# Mutating a minibinder for DNA polymerase III subunit chi

The target is DNA polymerase III subunit chi from Alphaproteobacteria, possibly a single domain of it.

Target sequence: MSKKLPEIFFYKLKNTSSELFLINLIEKSINNNWNSVVLTDNIERMEEINDLLWTYNETSFLPHGSQNDKNREHHKIYLTCEEENPNKSNIIFSIDGILINNMKYWERCVYIFNEQNLKIVDQFELYKNQINLSDYSLKSFEQDINSKWINSN

Starting binder: MTAQQLLNLIKRARAYALQSDDKPGFETGFAYIEEKYKSFEKNPEIREAFELLKETYKEVISQ

The predicted pose of the binder on its target:
Amino acid sequence: MSKKLPEIFFYKLKNTSSELFLINLIEKSINNNWNSVVLTDNIERMEEINDLLWTYNETSFLPHGSQNDKNREHHKIYLTCEEENPNKSNIIFSIDGILINNMKYWERCVYIFNEQNLKIVDQFELYKNQINLSDYSLKSFEQDINSKWINSN
Amino acid sequence: MTAQQLLNLIKRARAYALQSDDKPGFETGFAYIEEKYKSFEKNPEIREAFELLKETYKEVISQ
């Protein structure tokens, strides 16, 4: 039985909000019984995502915590500006073009970015070329003009 | 945040507290609501909803 490689997913968005797409993926991860970490560039960005998680859906209550909250080990969804895993998460999300330093640690690393940010697009294309495919399972997805997902690898 | 968004969040938080054993999740949401409530203290509907939420908090957290 072969060991499963850590996964690295790249989602290049076309006409979709990065934040709303992130939330959809977080919900899917919870439904798969995965705890998650969301890595943001700074505290201000972390607080923007925090507010959105509390308010995005008027019919759901999605409990989560950040590095500003108590009970870090309890939260199924944890927001942070530092690469840490206090809540035993399987998956880490990067939404602001931040590179995850220790990708082998996570069962899955997810990079979410907008195609209009050409600097981040170029950064990730170079980064993907440096990833050793014997160590990682890499998948790249991009949206077509109708916002349908296509596998670009 | 709008007044309607906060009112809906208060109602959802209370429903969650009554349906779930997730005390730390409820506490984190309550703390967020408590902070946002400061800007809406003079709204009678929100004040009434928040008073009910505080009663629920005492019941759930002190048990």

All structures and changes in binding described here come from computation, not from experiment.

## Glutamine in place of Met1 and Asp22

Problem: The binder's Met1 grazes the target's Thr55, and its loop residue Asp22 hydrogen-bonds to the target's His74. What happens if both become glutamine?

Solution: The mutant scores below the starting design and is dropped. Gln1 still grazes Thr55, but Gln22 only brushes the target's Lys76, and the binder's Thr28 leaves the target's His75. The lost His74 bond may be the cost, though neither mutation is tested alone.

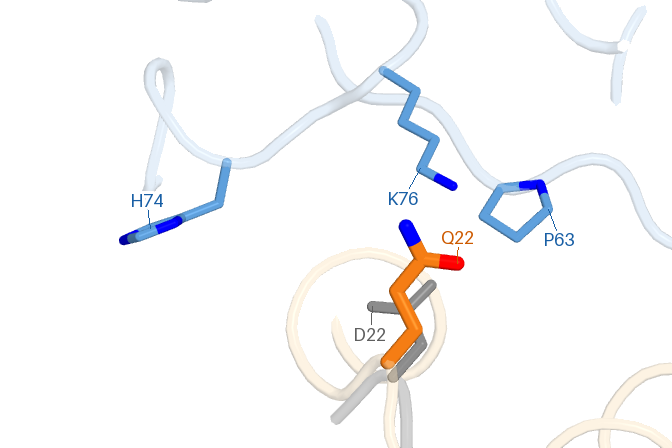
Glutamine in place of Asp22 near the target's Pro63, His74 and Lys76, with the old side chain gray, the new one orange and target residues blue. In every panel, a dashed line is a polar contact in that particular model; a bond that most other predictions lack is treated as absent in the text.

## Lysine in place of Gln4

Problem: Gln4, in the binder's first helix, has no steady contact with the target. What does lysine do there?

Solution: Computed binding goes up, making this the best design so far. Lys4 has no steady contact either, but the binder's Asn8 now packs against the target's Glu58 and hydrogen-bonds to its backbone. The benefit seems indirect, perhaps from added positive charge near that acidic residue.

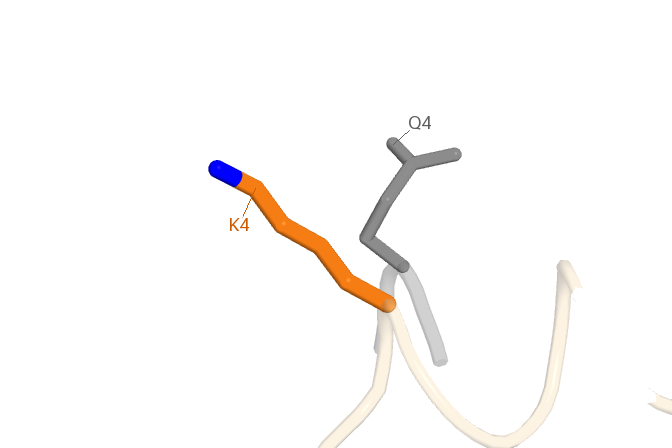
Lysine in place of Gln4, with no target residue close enough to draw.

## Methionine in place of Tyr32

Problem: Tyr32, in the binder's second helix, hydrogen-bonds to the target's Asp51 and packs against Asp51 and Trp54. Can methionine stand in?

Solution: The mutant is predicted to bind far worse and cannot be placed reliably on the target. Methionine lacks both ring and hydroxyl, so it probably reproduces neither interaction well.

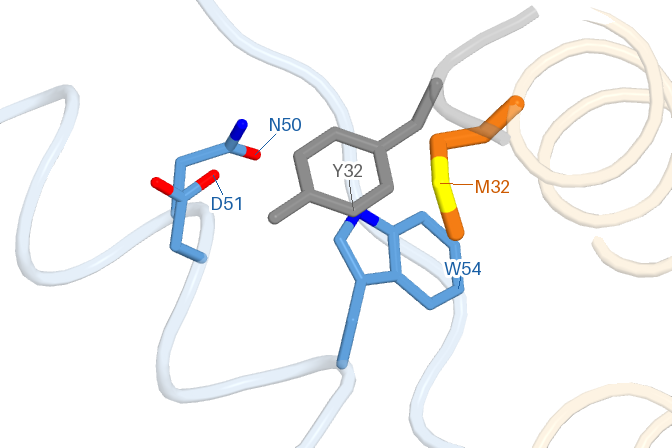
Methionine in place of Tyr32, with the target's Asn50, Asp51 and Trp54.

## Tryptophan in place of Tyr32

Problem: How does a larger aromatic residue fare in Tyr32's spot against the target's Asp51 and Trp54?

Solution: It scores far below the best design so far. Trp32 keeps the bond and the packing and adds the target's Thr55, but the binder's Asn8 loses hold of the target's Glu58. The bulkier ring may nudge the binder out of position.

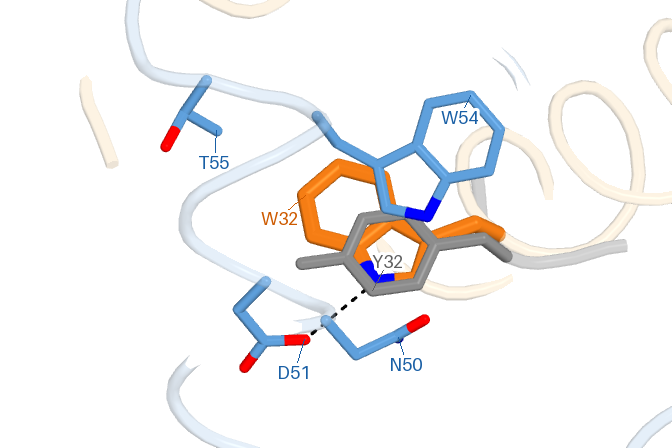
Tryptophan in place of Tyr32, with the target's Asp51, Trp54 and Thr55.

## Glutamine in place of Thr28, tyrosine in place of Gly29

Problem: In the binder's second helix, Thr28 rests on the target's Asp69 and His75, while Gly29 skims its Trp54 and Phe61. What if they become glutamine and tyrosine, respectively?

Solution: Computed binding drops steeply, and no dependable bound arrangement emerges. Crowding is plausible, since both side chains grow, but the blame cannot be divided.

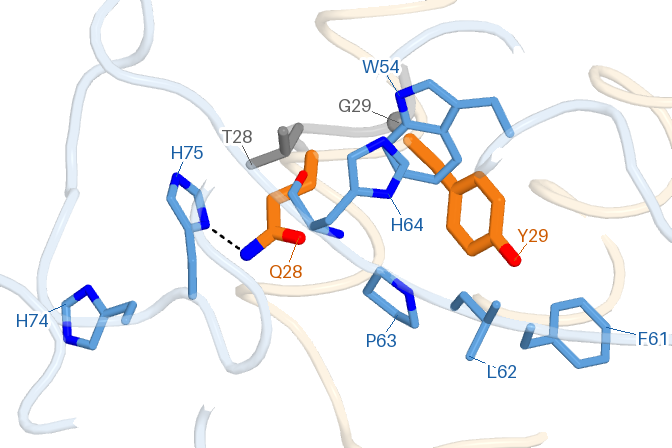
Glutamine and tyrosine in place of Thr28 and Gly29, near the target's Trp54, Phe61 and His75.

## Arginine in place of Ala13

Problem: Ala13, in the binder's first helix, packs against the target's Phe61. How does arginine compare?

Solution: This mutant is predicted to bind much worse, and its position on the target is uncertain. A long, charged side chain probably cannot fit where a methyl group meets the ring.

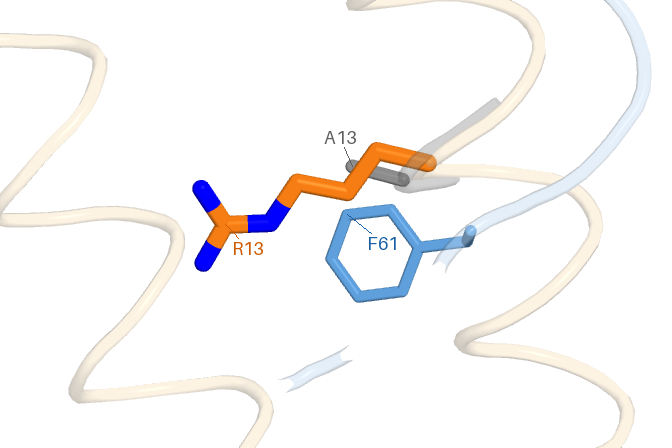
Arginine in place of Ala13 beside the target's Phe61, with the mutant laid onto the earlier design's pose.

## Methionine in place of Leu9

Problem: Leu9, in the binder's first helix, touches the target's Trp54 and Phe61. What follows from substituting methionine?

Solution: The mutant scores far below the best design so far. Met9 keeps Trp54 but loses Phe61, and the binder's Asn8 parts from the target's Glu58. Leucine's branched shape seems better suited to meeting both rings.

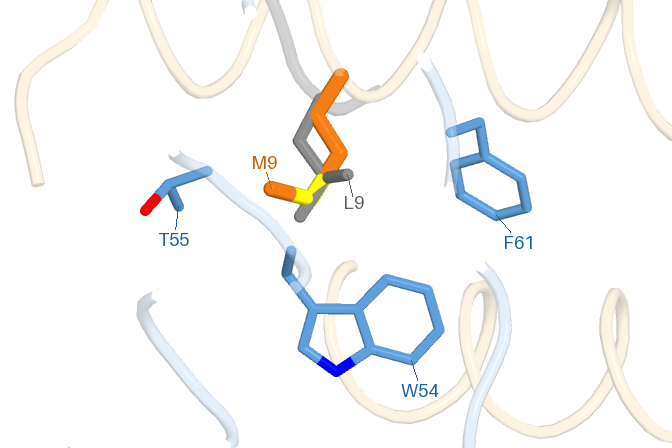
Methionine in place of Leu9, with the target's Trp54, Thr55 and Phe61.

## Aspartate in place of Ala13

Problem: What if the binder's Ala13, lying against the target's Phe61, becomes a short acidic residue?

Solution: Computed binding goes down sharply, again without a trustworthy pose. With either charge faring badly, this spot appears to need something small and nonpolar.

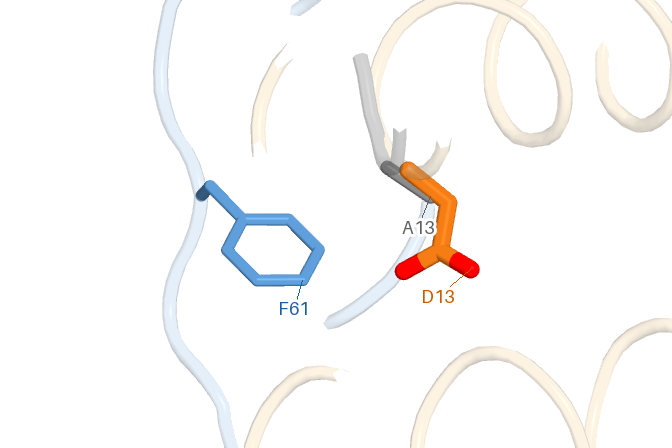
Aspartate in place of Ala13, beside the target's Phe61.

## Glutamate in place of Arg12, tryptophan in place of Tyr32

Problem: Arg12, in the binder's first helix, hydrogen-bonds to the backbone of the target's Trp54, Asn57 and Ser60 and packs along Glu58 to Ser60. What does glutamate do here, together with tryptophan in Tyr32's spot by the target's Asp51 and Trp54?

Solution: The pair is predicted to bind far worse. Glu12 packs on the target's Thr59 to Phe61 but loses all three bonds, probably because it cannot donate to backbone carbonyls. Trp32 makes the same contacts as in its single mutant, while the binder's Asn8 loses its bond and Leu9 leaves Trp54. Tryptophan is very costly alone, so glutamate's share is unknown.

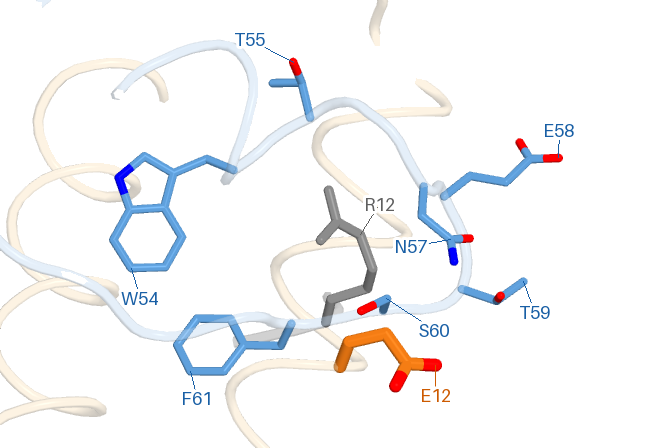
Glutamate in place of Arg12, with the target's Trp54 through Phe61 region, including Asn57 and Ser60.

## Isoleucine in place of Met1, proline in place of Leu9

Problem: The binder's Met1 grazes the target's Thr55, and Leu9 meets its Trp54 and Phe61. How do isoleucine and proline, respectively, fare?

Solution: Computed binding goes down. Ile1 reaches the target's Asp51, while Pro9 trades both rings for Thr55, and the binder's Arg12 shifts a backbone bond from the target's Trp54 to Glu58. Lost ring packing and proline's strain on the helix are likely causes, though proline is not tested alone.

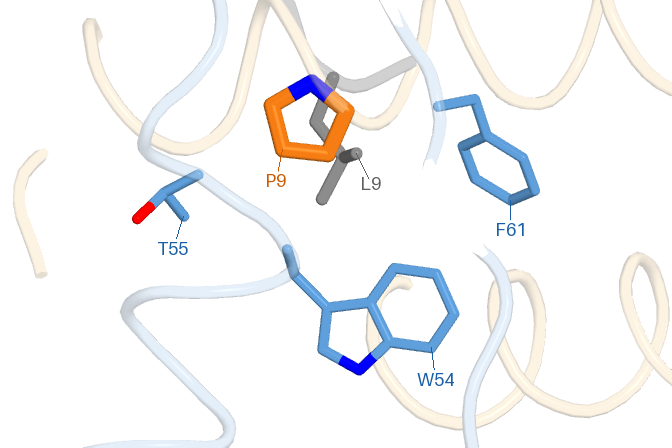
Proline in place of Leu9, with the target's Trp54, Thr55 and Phe61.

## Valine in place of Thr28

Problem: The binder's Thr28 lies against the target's Asp69 and His75. What does the similarly shaped valine do?

Solution: It scores below the best design so far. Val28 keeps His75 but loses Asp69, suggesting that a small polar side chain suits this acidic neighbor better.

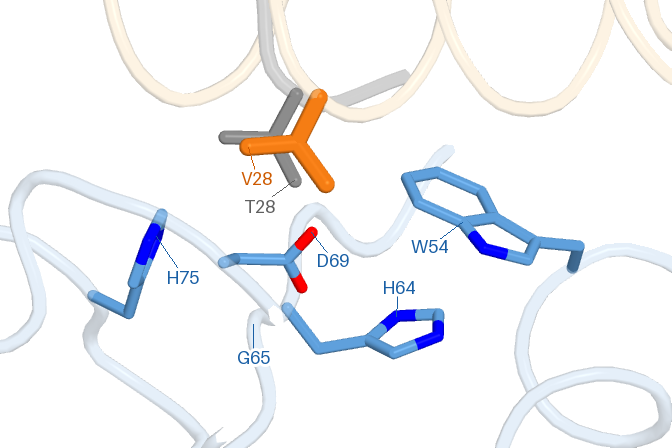
Valine in place of Thr28, near the target's Trp54, Asp69 and His75.

## Histidine in place of Tyr32

Problem: Can a smaller ring take over the contacts of the binder's Tyr32 with the target's Asp51 and Trp54?

Solution: The mutant is predicted to bind much worse. His32 keeps Trp54 but loses Asp51. The binder's Thr28 picks up Trp54, and Asn8 loses its bond. Of the residues tried, only tyrosine seems to combine the necessary reach and fit.

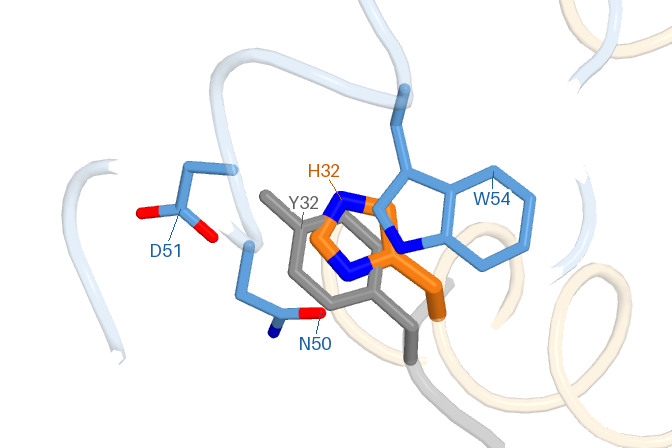
Histidine in place of Tyr32, with the target's Asn50, Asp51 and Trp54.

## Histidine in place of Tyr16

Problem: Tyr16, in the binder's first helix, covers the target's Phe61 and Pro63. How does histidine compare?

Solution: Computed binding falls. His16 touches only Phe61, so the smaller, more polar ring apparently covers too little of this nonpolar patch.

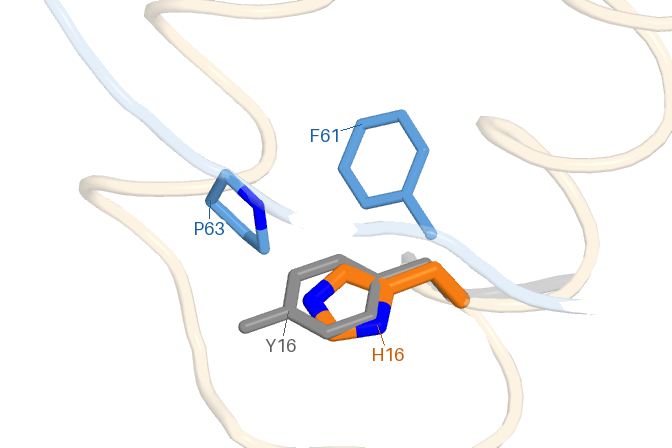
Histidine in place of Tyr16, with the target's Phe61 and Pro63.

## Valine in place of Tyr16

Problem: What if valine replaces the binder's Tyr16 ring over the target's Phe61 and Pro63?

Solution: The mutant scores far below the best design so far. Val16 keeps only Phe61, probably being too short for both. The interface rearranges: the binder's Asp21 forms a salt bridge with the target's Lys76, and its Asp22 and Phe26 meet the target's Pro63 and Phe61. These gains evidently do not compensate, and the binder also loses Asn8's bond and Thr28's contact with the target's His75.

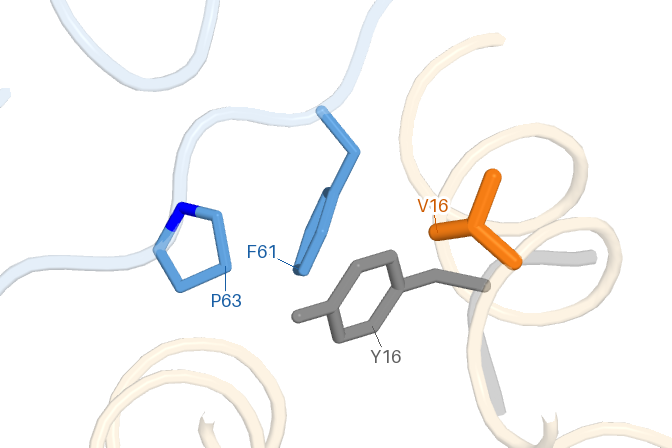
Valine in place of Tyr16, with the target's Phe61 and Pro63.

## Lysine in place of Arg12, aspartate in place of Ala31

Problem: The binder's Arg12 bonds to the backbone of the target's Trp54, Asn57 and Ser60, while Ala31, in the second helix, has no steady contact. What do lysine and aspartate, respectively, bring?

Solution: This mutant is predicted to bind better and becomes the best design so far, retaining Lys4. Lys12 keeps all three bonds and extends the packing to the target's Phe61, although the binder's Asn8 stops packing on the target's Glu58. Asp31 makes no steady contact. Lysine's ammonium group may suit this cluster of carbonyls, but neither mutation can be credited alone.

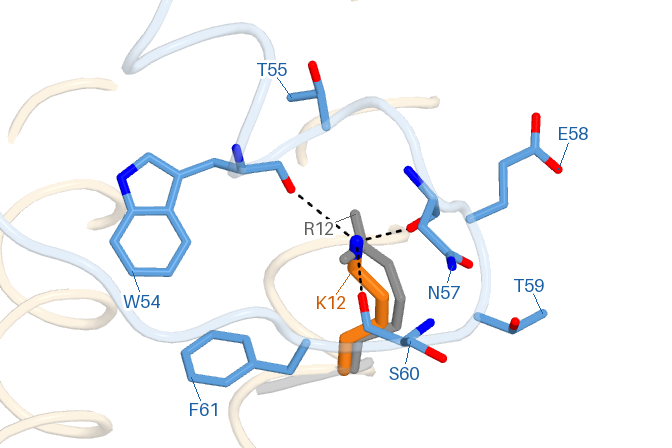
Lysine in place of Arg12, with the target's Trp54, Asn57, Ser60 and Phe61.

## Glutamate in place of Leu18

Problem: Leu18, in the binder's first helix, has no lasting contact with the target. Does glutamate there matter?

Solution: Computed binding is essentially unchanged, and Leu18 stays. Glu18 also remains clear of the target, which likely explains the tolerance.

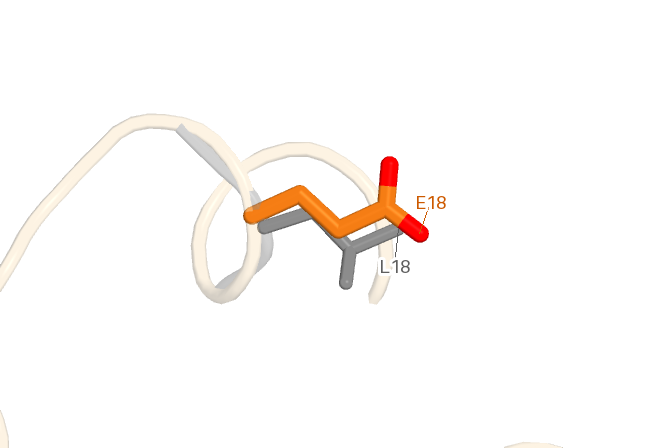
Glutamate in place of Leu18, with no target residue near enough to draw.

## Arginine in place of Glu35

Problem: Glu35, in the binder's second helix, makes no steady target contact. What does reversing its charge with arginine do?

Solution: The mutant scores above the best design so far and takes its place. Arg35 only brushes the target's Asn50 and Asp69, so the gain may reflect a more favorable charge near Asp69 rather than close packing.

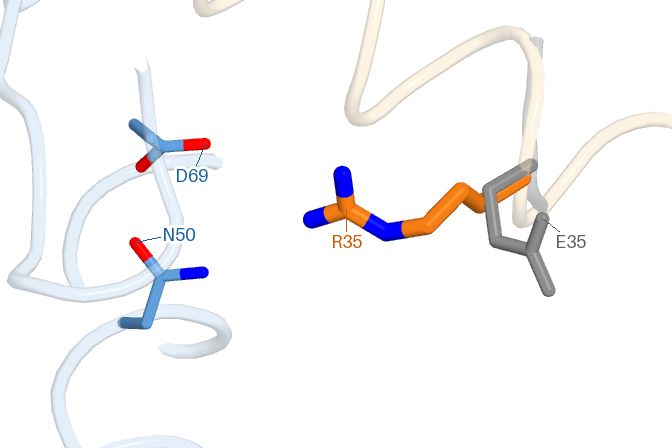
Arginine in place of Glu35, with the target's Asn50 and Asp69.

## Tyrosine in place of Pro24

Problem: Pro24, in the binder's second helix, packs against the target's Asn71 and His74. How does tyrosine fare?

Solution: It scores about level with the best design so far, so proline stays. Tyr24 touches the same two residues, and its extra bulk seems to add nothing.

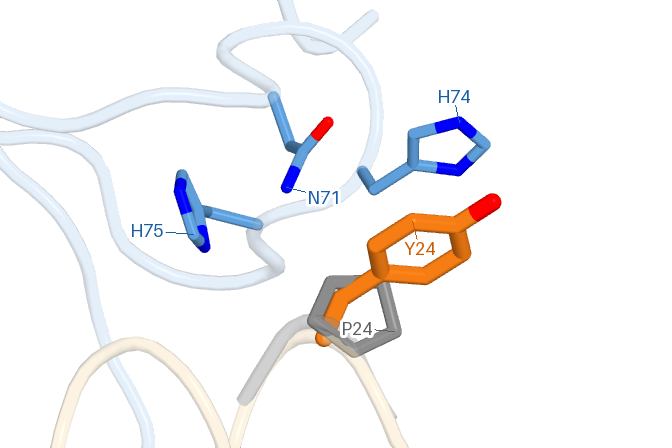
Tyrosine in place of Pro24, with the target's Asn71, His74 and His75.

## Phenylalanine in place of Tyr16

Problem: What happens when the binder's Tyr16, over the target's Phe61 and Pro63, loses its hydroxyl to become phenylalanine?

Solution: Computed binding barely moves, and tyrosine is kept. Phe16 preserves both contacts, unlike histidine and valine, suggesting that the six-membered ring is what counts.

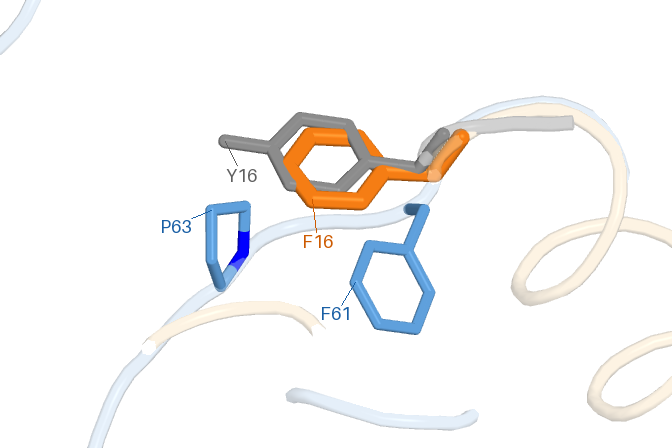
Phenylalanine in place of Tyr16, with the target's Phe61 and Pro63.

## The resulting design

The best design overall carries lysine in place of Gln4 and Arg12, aspartate in place of Ala31 and arginine in place of Glu35. It is predicted to bind far better than the starting design, with a confidently modelled interface.

Final binder: MTAKQLLNLIKKARAYALQSDDKPGFETGFDYIERKYKSFEKNPEIREAFELLKETYKEVISQ

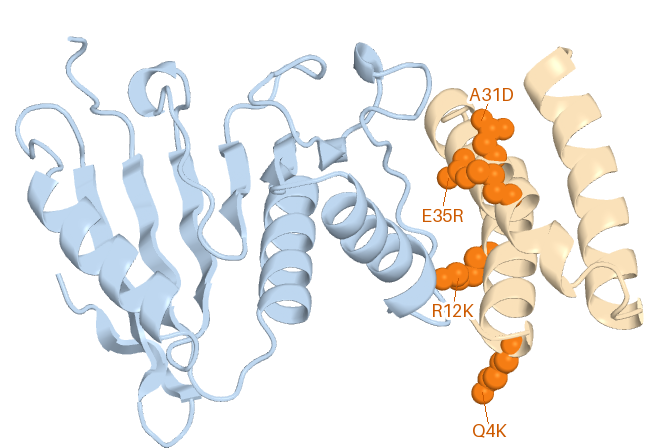
The whole final complex, with the target pale blue, the binder pale orange and side chains that differ from the start as orange spheres.

## What this target wants from a binder

The predictions favor close nonpolar packing on the target's Trp54, Phe61 and Pro63. On the binder, that means leucine at position 9, a small nonpolar residue such as alanine at 13, and tyrosine or phenylalanine at 16. They also favor a positive hydrogen-bond donor at 12 for the backbone of the target's Trp54, Asn57 and Ser60, tyrosine at 32 for its Asp51 and Trp54, and threonine at 28 for its Asp69 and His75.

In the final model, the binder's Gln5 also packs on the target's Thr55, Glu27 hydrogen-bonds to its Asn71, and Lys36 forms a salt bridge with its Asp51, though none of these is mutated. Positive charge at binder positions 4 and 35 is favored, while 18 and 24 tolerate the mutations tried.

The predictions argue against charge at binder position 13, smaller side chains at 16, enlarging 28 and 29 together, and replacing Leu9 or Tyr32, even with residues that look chemically similar.